Engineer: The target is the transcriptional regulator MraZ from Myxococcia, or possibly one domain of it: MFHGQVRTSVDHKGRTSVPSNFRSELTDTDERGFAVAQSLDPCLVAYPTARWRDFGQRLAAMAAEHDPAARMARRWYLGGTFALAVDGQGRVLLPPALRAWAGVGKEVVWVGVGDHLEIWDPERFSEVQRTVLTDPAAVAKALAEKGL
The starting design is a 73-residue minibinder: MSPVARLLERLNAEIIEAIFRGDELALRFGLRRQIAYLRISDENEDASDEELARLWEAELERQRARYRAAKRR

This is the structural model for those sequences.
Amino acid sequence: MFHGQVRTSVDHKGRTSVPSNFRSELTDTDERGFAVAQSLDPCLVAYPTARWRDFGQRLAAMAAEHDPAARMARRWYLGGTFALAVDGQGRVLLPPALRAWAGVGKEVVWVGVGDHLEIWDPERFSEVQRTVLTDPAAVAKALAEKGL
Amino acid sequence: MSPVARLLERLNAEIIEAIFRGDELALRFGLRRQIAYLRISDENEDASDEELARLWEAELERQRARYRAAKRR
């Protein structure tokens, strides 16, 4: 299970380190990677490849021809997913398309959200956090509606 | 689109397909080929896109030979 926040730098080619605490949640193999896609929020989502297979197969099985929202979701996630290897130094290369979507510059924030990670531009993440602080009652109400 | 970008897009499509069909051997070799690009790029910091593409294609051919040998086992 992924949780917590870690900030890492992004080099001029778009490489960034996967935080060691999140790498330790994966298996021991160097050949593991993440499926990384644009999110509906202005960030990226990153799943271990085995976890993404289940999500991707369910998404591909949707009846898209008669459901425009299903076609949109399939195009968005299946068409926009990159498989990114974690190299021997623990880094991934973020493709230009994903950096552009997330607004990534010289740094990212990795956010653990249970069975996957989110990758944020730090300023965008701060803005989301400020929204929660501005209206904590709305967030508390939403959680209470889910039994939390 | 540069020659390296085309190779990376094709490689990504192969890896995504391997994930969908649960082909762990193909997935592993796909990720190794991506890692090989990162290494080649680091070792050849001043290389042009054409030089990187040539070096990487040679590595891809070696990886394909290993993959085919492993598949026959």
């Amino acid at each position: 299970m992924f949780h917590g926040q870690v900030r890492t730098s992004v080099d001029h080619k778009g490489r960034t380190s996967v935080p060691s605490n999140f790498r330790s949640e994966l298996t021991d193999t160097d050949e593991r990677g993440f499926a990384v896609a644009q999110s509906l929020d202005p960030c990226l989502v990153a799943y271990p490849t085995a976890r993404w297979r289940d999500f991707g197969q369910r998404l591909a099985a949707m009846a898209a021809e008669h459901d425009p929202a299903a076609r949109m979701a399939r195009r968005w996630y299946l068409g926009g997913t990159f498989a990114l290897a974690v190299d021997g130094q623990g880094r991934v290369l973020l493709p230009p398309a994903l950096r552009a979507w997330a607004g990534v510059g010289k740094e990212v924030v990795w956010v653990g959200v249970g069975d996957h990670l989110e990758i944020w531009d730090p300023e965008r993440f701060s803005e989301v956090q400020r929204t929660v602080l501005t209206d904590p009652a709305a967030v508390a109400k939403a959680l209470a509606e889910k039994g939390l | 689109m540069s020659p390296v970008a085309r190779l990376l897009e094709r490689l990504n499509a192969e890896i995504i397909e391997a994930i969908f069909r649960g082909d762990e051997l193909a997935l592993r070799f796909g990720l190794r080929r991506q890692i090989a690009y990162l290494r080649i790029s680091d070792e050849n910091e001043d290389a042009s896109d054409e030089e990187l593409a040539r070096l990487w294609e040679a590595e891809l051919e070696r990886q394909r030979a290993r993959y085919r040998a492993a598949k026959r086992r």
Where do they meet?

Analyst: The structures and outcomes here are all predictions, with no measured affinities behind them. On binder helix 1, Ile16, Ile19 and Phe20 gather around target Trp52, and Asn12 hydrogen-bonds to the backbone of target Thr81 and Ala83. Helix 2 lies along the target strand carrying Ala85, with salt bridges to target Glu31 on one side and Arg15 and Arg91 on the other. Each variant is compared with the parent, the best design so far.

Engineer: What happens with I19D and L31Y?

Analyst: That variant ranks far lower. Binder Ile19 rested on target Thr49, Trp52 and Arg53, and binder Leu31 on target Glu31, Arg32 and Ala85. No reliable pose emerges now. Burying aspartate's charge is probably costly, but the two swaps cannot be separated.

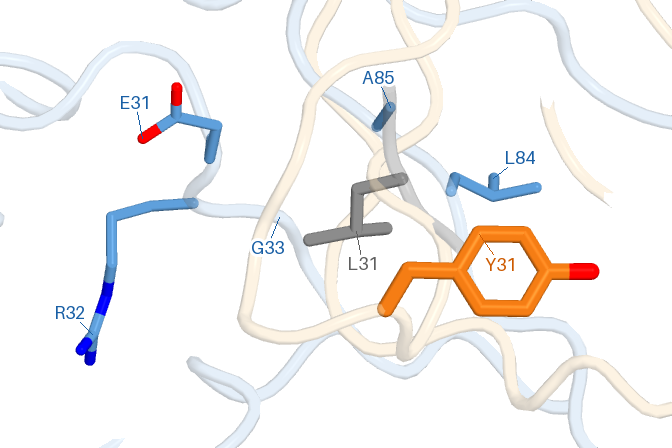
L31Y overlaid on the parent's pose near target Glu31, Arg32 and Ala85, with the old side chain gray, the new orange and target residues blue. Dashes in these pictures mark polar contacts in a single prediction; only those that persist from model to model count as bonds in the text.

Engineer: And R32K, on helix 2?

Analyst: It ranks about level, so the parent stays. The arginine formed a salt bridge with target Glu31, which lysine only grazes, suggesting that this bridge contributes little.

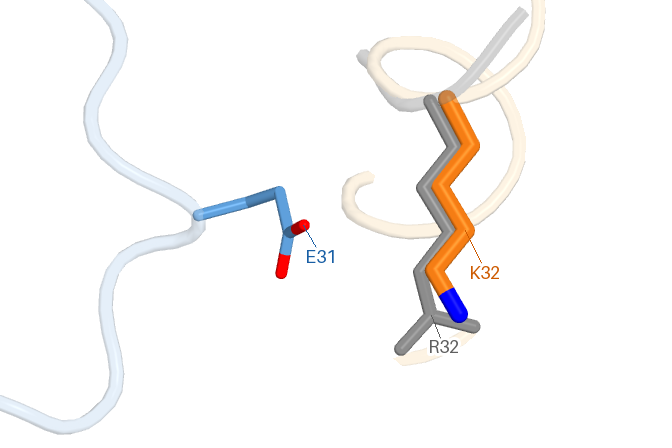
R32K beside target Glu31.

Engineer: How about N12V with S41E?

Analyst: The pair is inferior by the score. Valine cannot make asparagine's side-chain hydrogen bonds to the target backbone, and the serine that bonded to target Lys13 is gone too. Either loss could matter, and the new pose is uncertain.

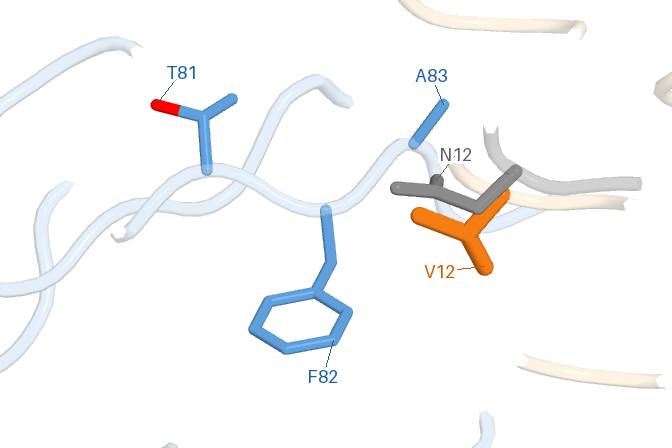
N12V near target Thr81, Phe82 and Ala83.

Engineer: What does L31F do?

Analyst: It ranks far higher and becomes the parent. The ring keeps leucine's contacts with target Arg32 and Ala85, leaves Glu31, and reaches Gly33, Thr49, Ala83 and Leu84. A broad nonpolar face seems to fill this hollow better, outweighing losses such as binder Ser41's bond to target Lys13.

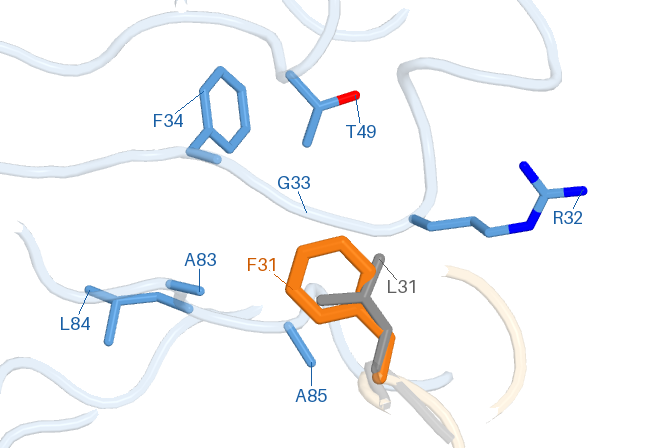
L31F among target Gly33, Thr49, Ala83, Leu84 and Ala85.

Engineer: What about F20E with D42W?

Analyst: By the score it is far inferior, and it cannot be placed reliably. Binder Phe20 lay against target Gly56 and Gln57, while binder Asp42 paired with target Lys13 and Arg15. One swap puts charge at a packing position and the other removes a complementary charge, so both are suspects.

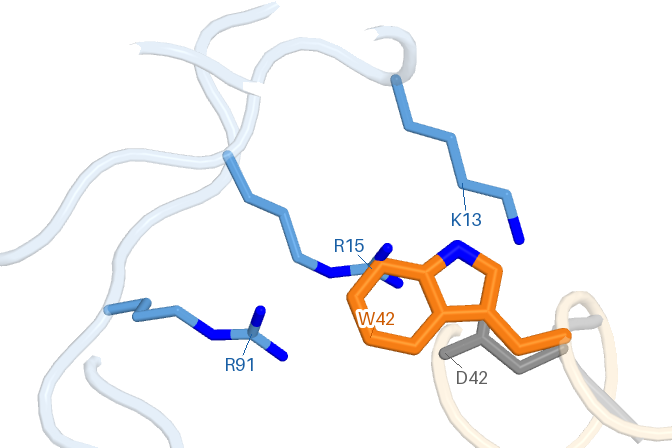
D42W overlaid on the parent's pose near target Lys13, Arg15 and Arg91.

Engineer: And Q34M, on helix 2?

Analyst: It ranks far lower. Methionine still touches target Ala85, but glutamine's hydrogen bonds to the backbone of target Ala83 and Ala85 disappear. This strand apparently needs a polar partner, which similar bulk cannot replace.

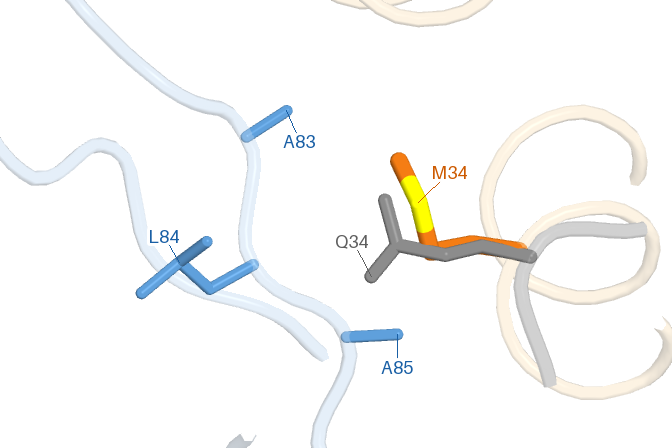
Q34M beside target Ala83, Leu84 and Ala85.

Engineer: How do I19Y and F20A fare together?

Analyst: They are far inferior by the score. Tyrosine keeps isoleucine's neighbours and adds hydrogen bonds to the backbone of target Thr49 and Arg53, but alanine holds none of phenylalanine's contacts steadily, and the binder shifts. Added bulk, lost packing or both may be responsible.

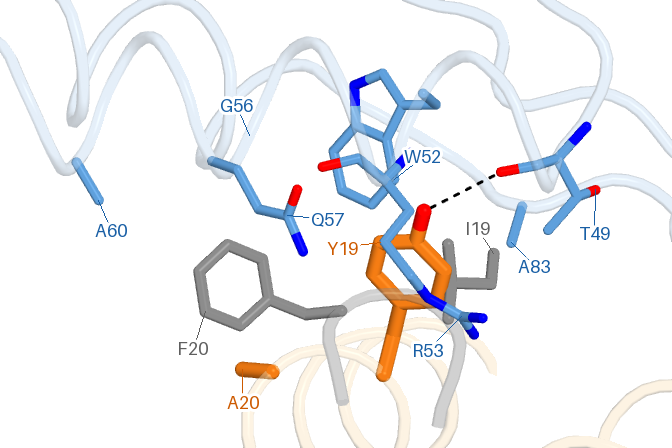
I19Y and F20A near target Thr49, Trp52, Arg53, Gly56 and Gln57.

Engineer: What about I19H alone?

Analyst: This variant ranks far lower. Histidine retains target Trp52 and Arg53 but loses Thr49, and the pose moves, taking binder Ile16 off target Ala83. The spot seems to suit a branched aliphatic group better than a polar ring.

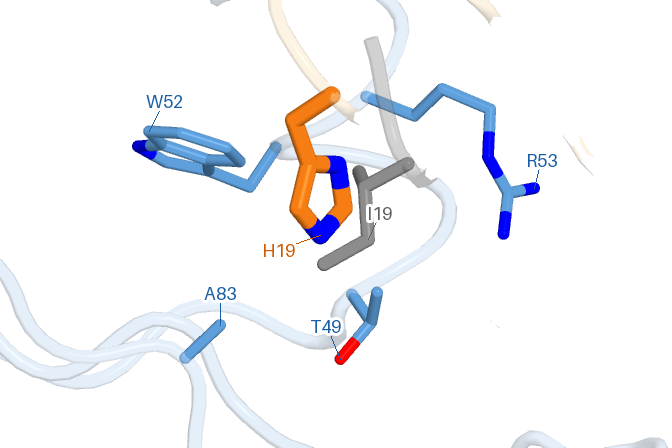
I19H near target Thr49, Trp52 and Arg53.

Engineer: And F31M?

Analyst: Methionine is far inferior by the score. It touches target Glu31, Leu84 and Ala85 but gives up Arg32, Gly33, Thr49 and Ala83. A thin, flexible chain probably cannot fill the space the ring occupies.

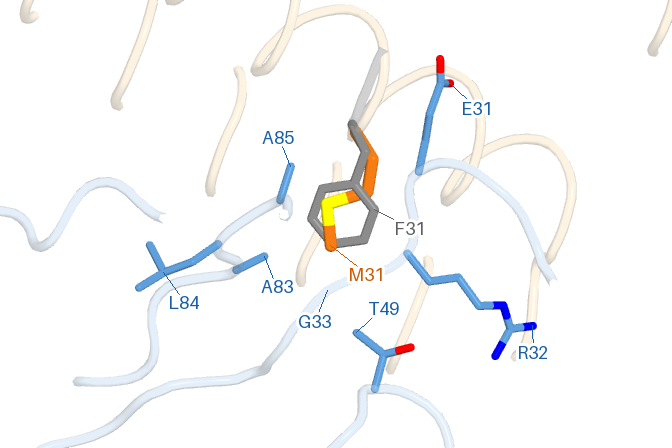
F31M among target Glu31, Gly33, Thr49, Leu84 and Ala85.

Engineer: What comes of Q34K?

Analyst: It ranks far lower, with no dependable pose. Glutamine's amide can both donate and accept hydrogen bonds at the target backbone. Lysine only donates and brings a charge, which likely suits that strand poorly.

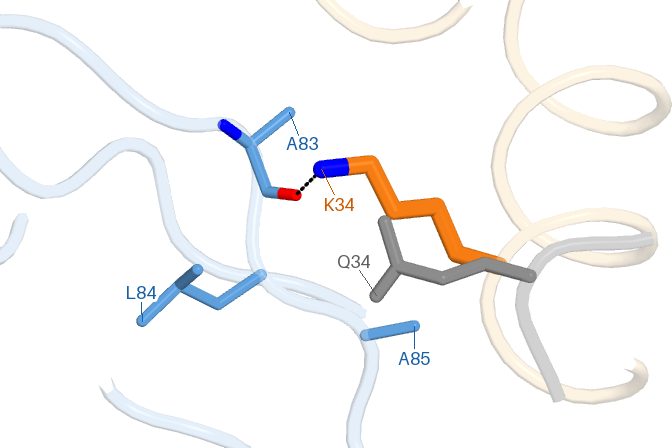
Q34K beside target Ala83, Leu84 and Ala85.

Engineer: How does E24R, early in helix 2, compare?

Analyst: It is superior by the score and is carried forward. The glutamate hydrogen-bonded to target Thr29. Arginine stays against that residue, bonds to the backbone of target Asp28 and forms a salt bridge with target Glu31, which binder Arg28 now also pairs with. Positive charge appears to complement this acidic loop.

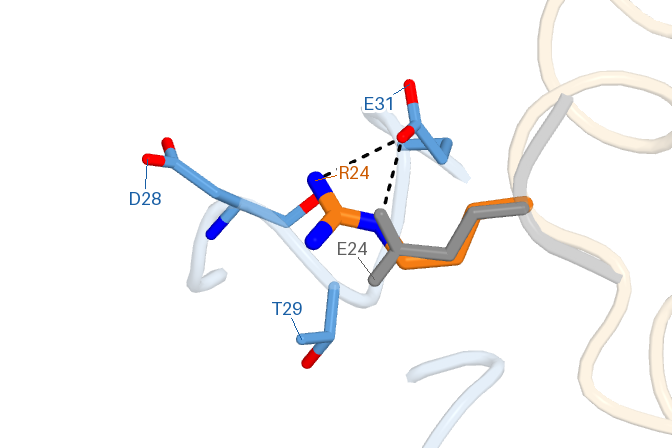
E24R near target Asp28, Thr29 and Glu31.

Engineer: And L38Y with S41E, further along that helix?

Analyst: The pair ranks higher, and both swaps enter the parent. Tyrosine leans on target Leu93 as leucine did, and neither residue at binder position 41 has a lasting contact. The contacts don't explain the gain or show which swap supplies it.

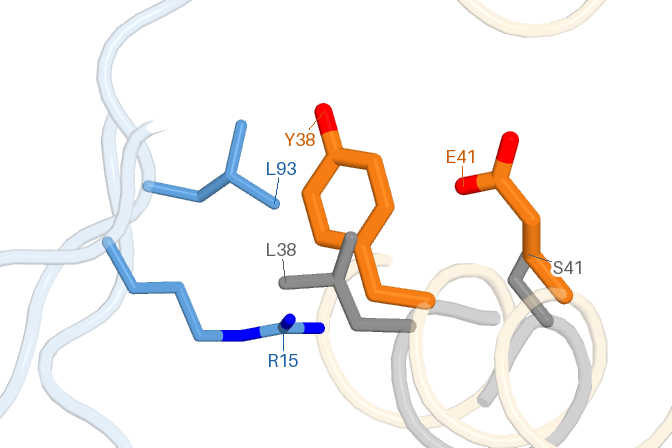
L38Y and S41E near target Arg15 and Leu93.

Engineer: What does Y38M do?

Analyst: It ranks lower. Methionine keeps target Leu93 and adds target Asp87 and Arg15, the latter with a backbone hydrogen bond, while binder Glu41 gains a salt bridge to that arginine. These extra contacts don't account for the drop, though the ring's shape may matter.

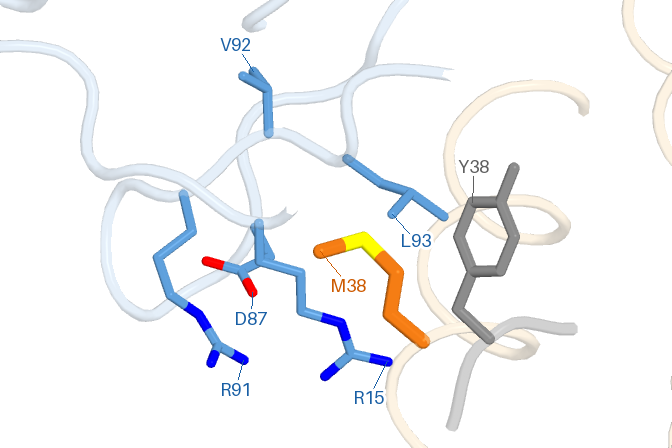
Y38M near target Arg15, Asp87 and Leu93.

Engineer: And Y38M together with E61A?

Analyst: That is also inferior by the score. Methionine sits much as in the single swap, additionally touching target Val92. Binder position 61, on helix 3, has no steady target partner either way, and alanine there brings no rescue.

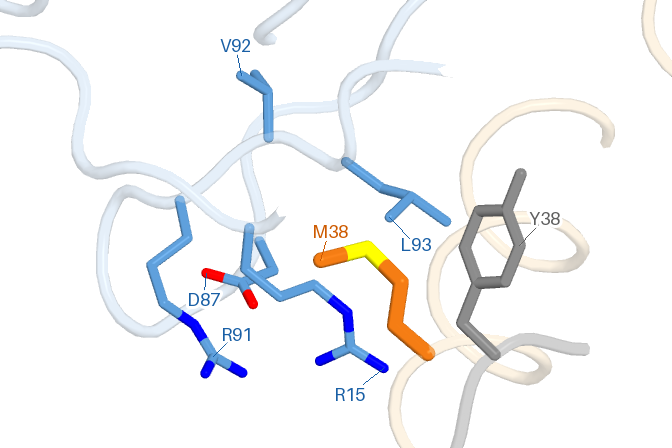
Y38M near target Arg15, Asp87, Val92 and Leu93.

Engineer: What about Q63I, on helix 3?

Analyst: The variant ranks lower. Neither side chain engages the target consistently, so the contacts offer no explanation.

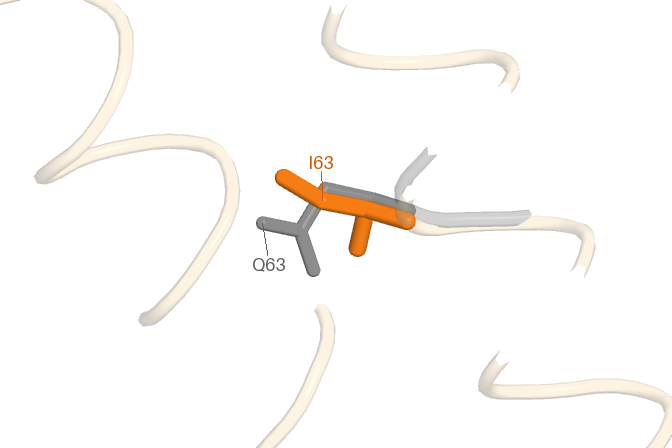
Q63I, with no target residue close enough to draw.

Engineer: How does F20L fare?

Analyst: It roughly ties with the parent and is not kept. Leucine preserves the contact with target Gly56 and the backbone hydrogen bond to Arg53, trading target Leu78 for Trp52 and Gln57. A sizeable nonpolar side chain seems sufficient here, even without a ring.

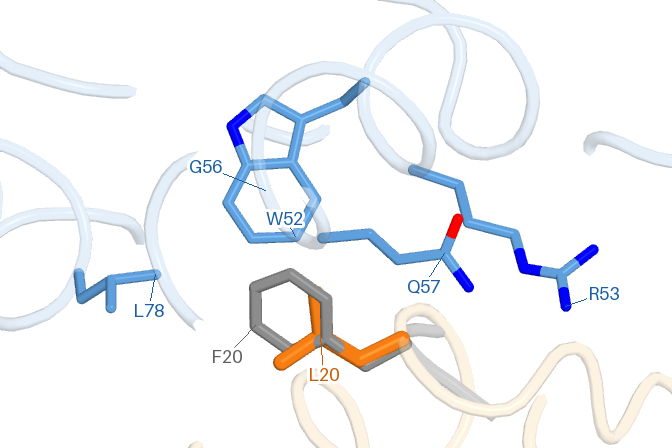
F20L among target Trp52, Arg53, Gly56, Gln57 and Leu78.

Engineer: And E9Y with Y38M?

Analyst: By the score this pair is inferior. On helix 1, the new tyrosine reaches target Phe82, where glutamate had no stable contact, and methionine again spreads onto target Arg15 and Asp87. Binder Ile16 loses target Ala83. Since Y38M ranks lower alone, E9Y need not be at fault.

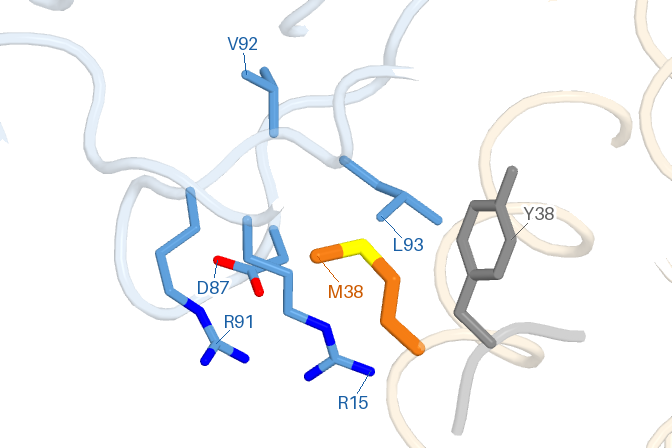
Y38M near target Arg15, Asp87, Arg91 and Leu93.

Engineer: What happens with F29Y, on helix 2?

Analyst: It ranks lower. Neither ring has a persistent target contact, and although binder Leu27 gains one with target Thr49, that leaves the decline unexplained.

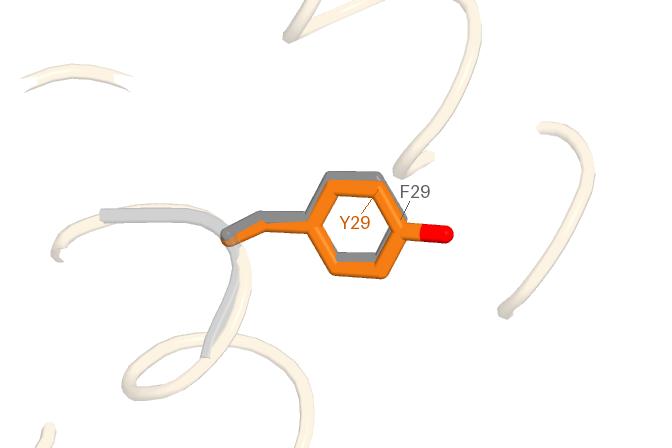
F29Y, with no target residue near enough to show.

Engineer: Which design is best overall?

Analyst: The one carrying E24R, L31F, L38Y and S41E, which ranks far higher than the start and has a confidently predicted interface: MSPVARLLERLNAEIIEAIFRGDRLALRFGFRRQIAYYRIEDENEDASDEELARLWEAELERQRARYRAAKRR

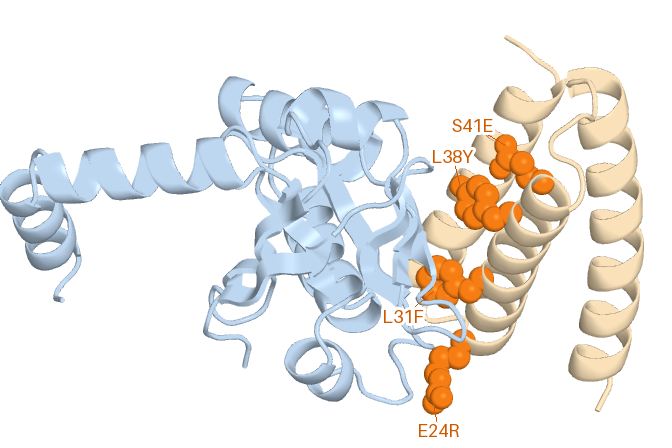
The final complex, with the target pale blue, the binder pale orange and side chains that differ from the start as orange spheres.

Engineer: So what does this target want from a binder?

Analyst: The predictions favor a core of three binder residues: Phe31, filling the space by target Gly33, Thr49 and Leu84; Gln34, offering its amide to the backbone of target Ala83 and Ala85; and aliphatic Ile19, against target Thr49 and Arg53. Binder position 20 accepts phenylalanine or leucine. Around that core, they favor arginine at binder position 24, facing the target's acidic loop, and tyrosine over methionine at 38, beside target Leu93. Binder Asn12 and Asp42 look worth keeping for their backbone bonds and salt bridges respectively, though each changes only in a paired swap.

They disfavor histidine at binder position 19, methionine at 31 and losing the amide at 34, and less directly they caution against acids at 19 or 20. Extra contacts alone don't ensure stronger predicted binding, and swaps away from the interface can still carry a cost.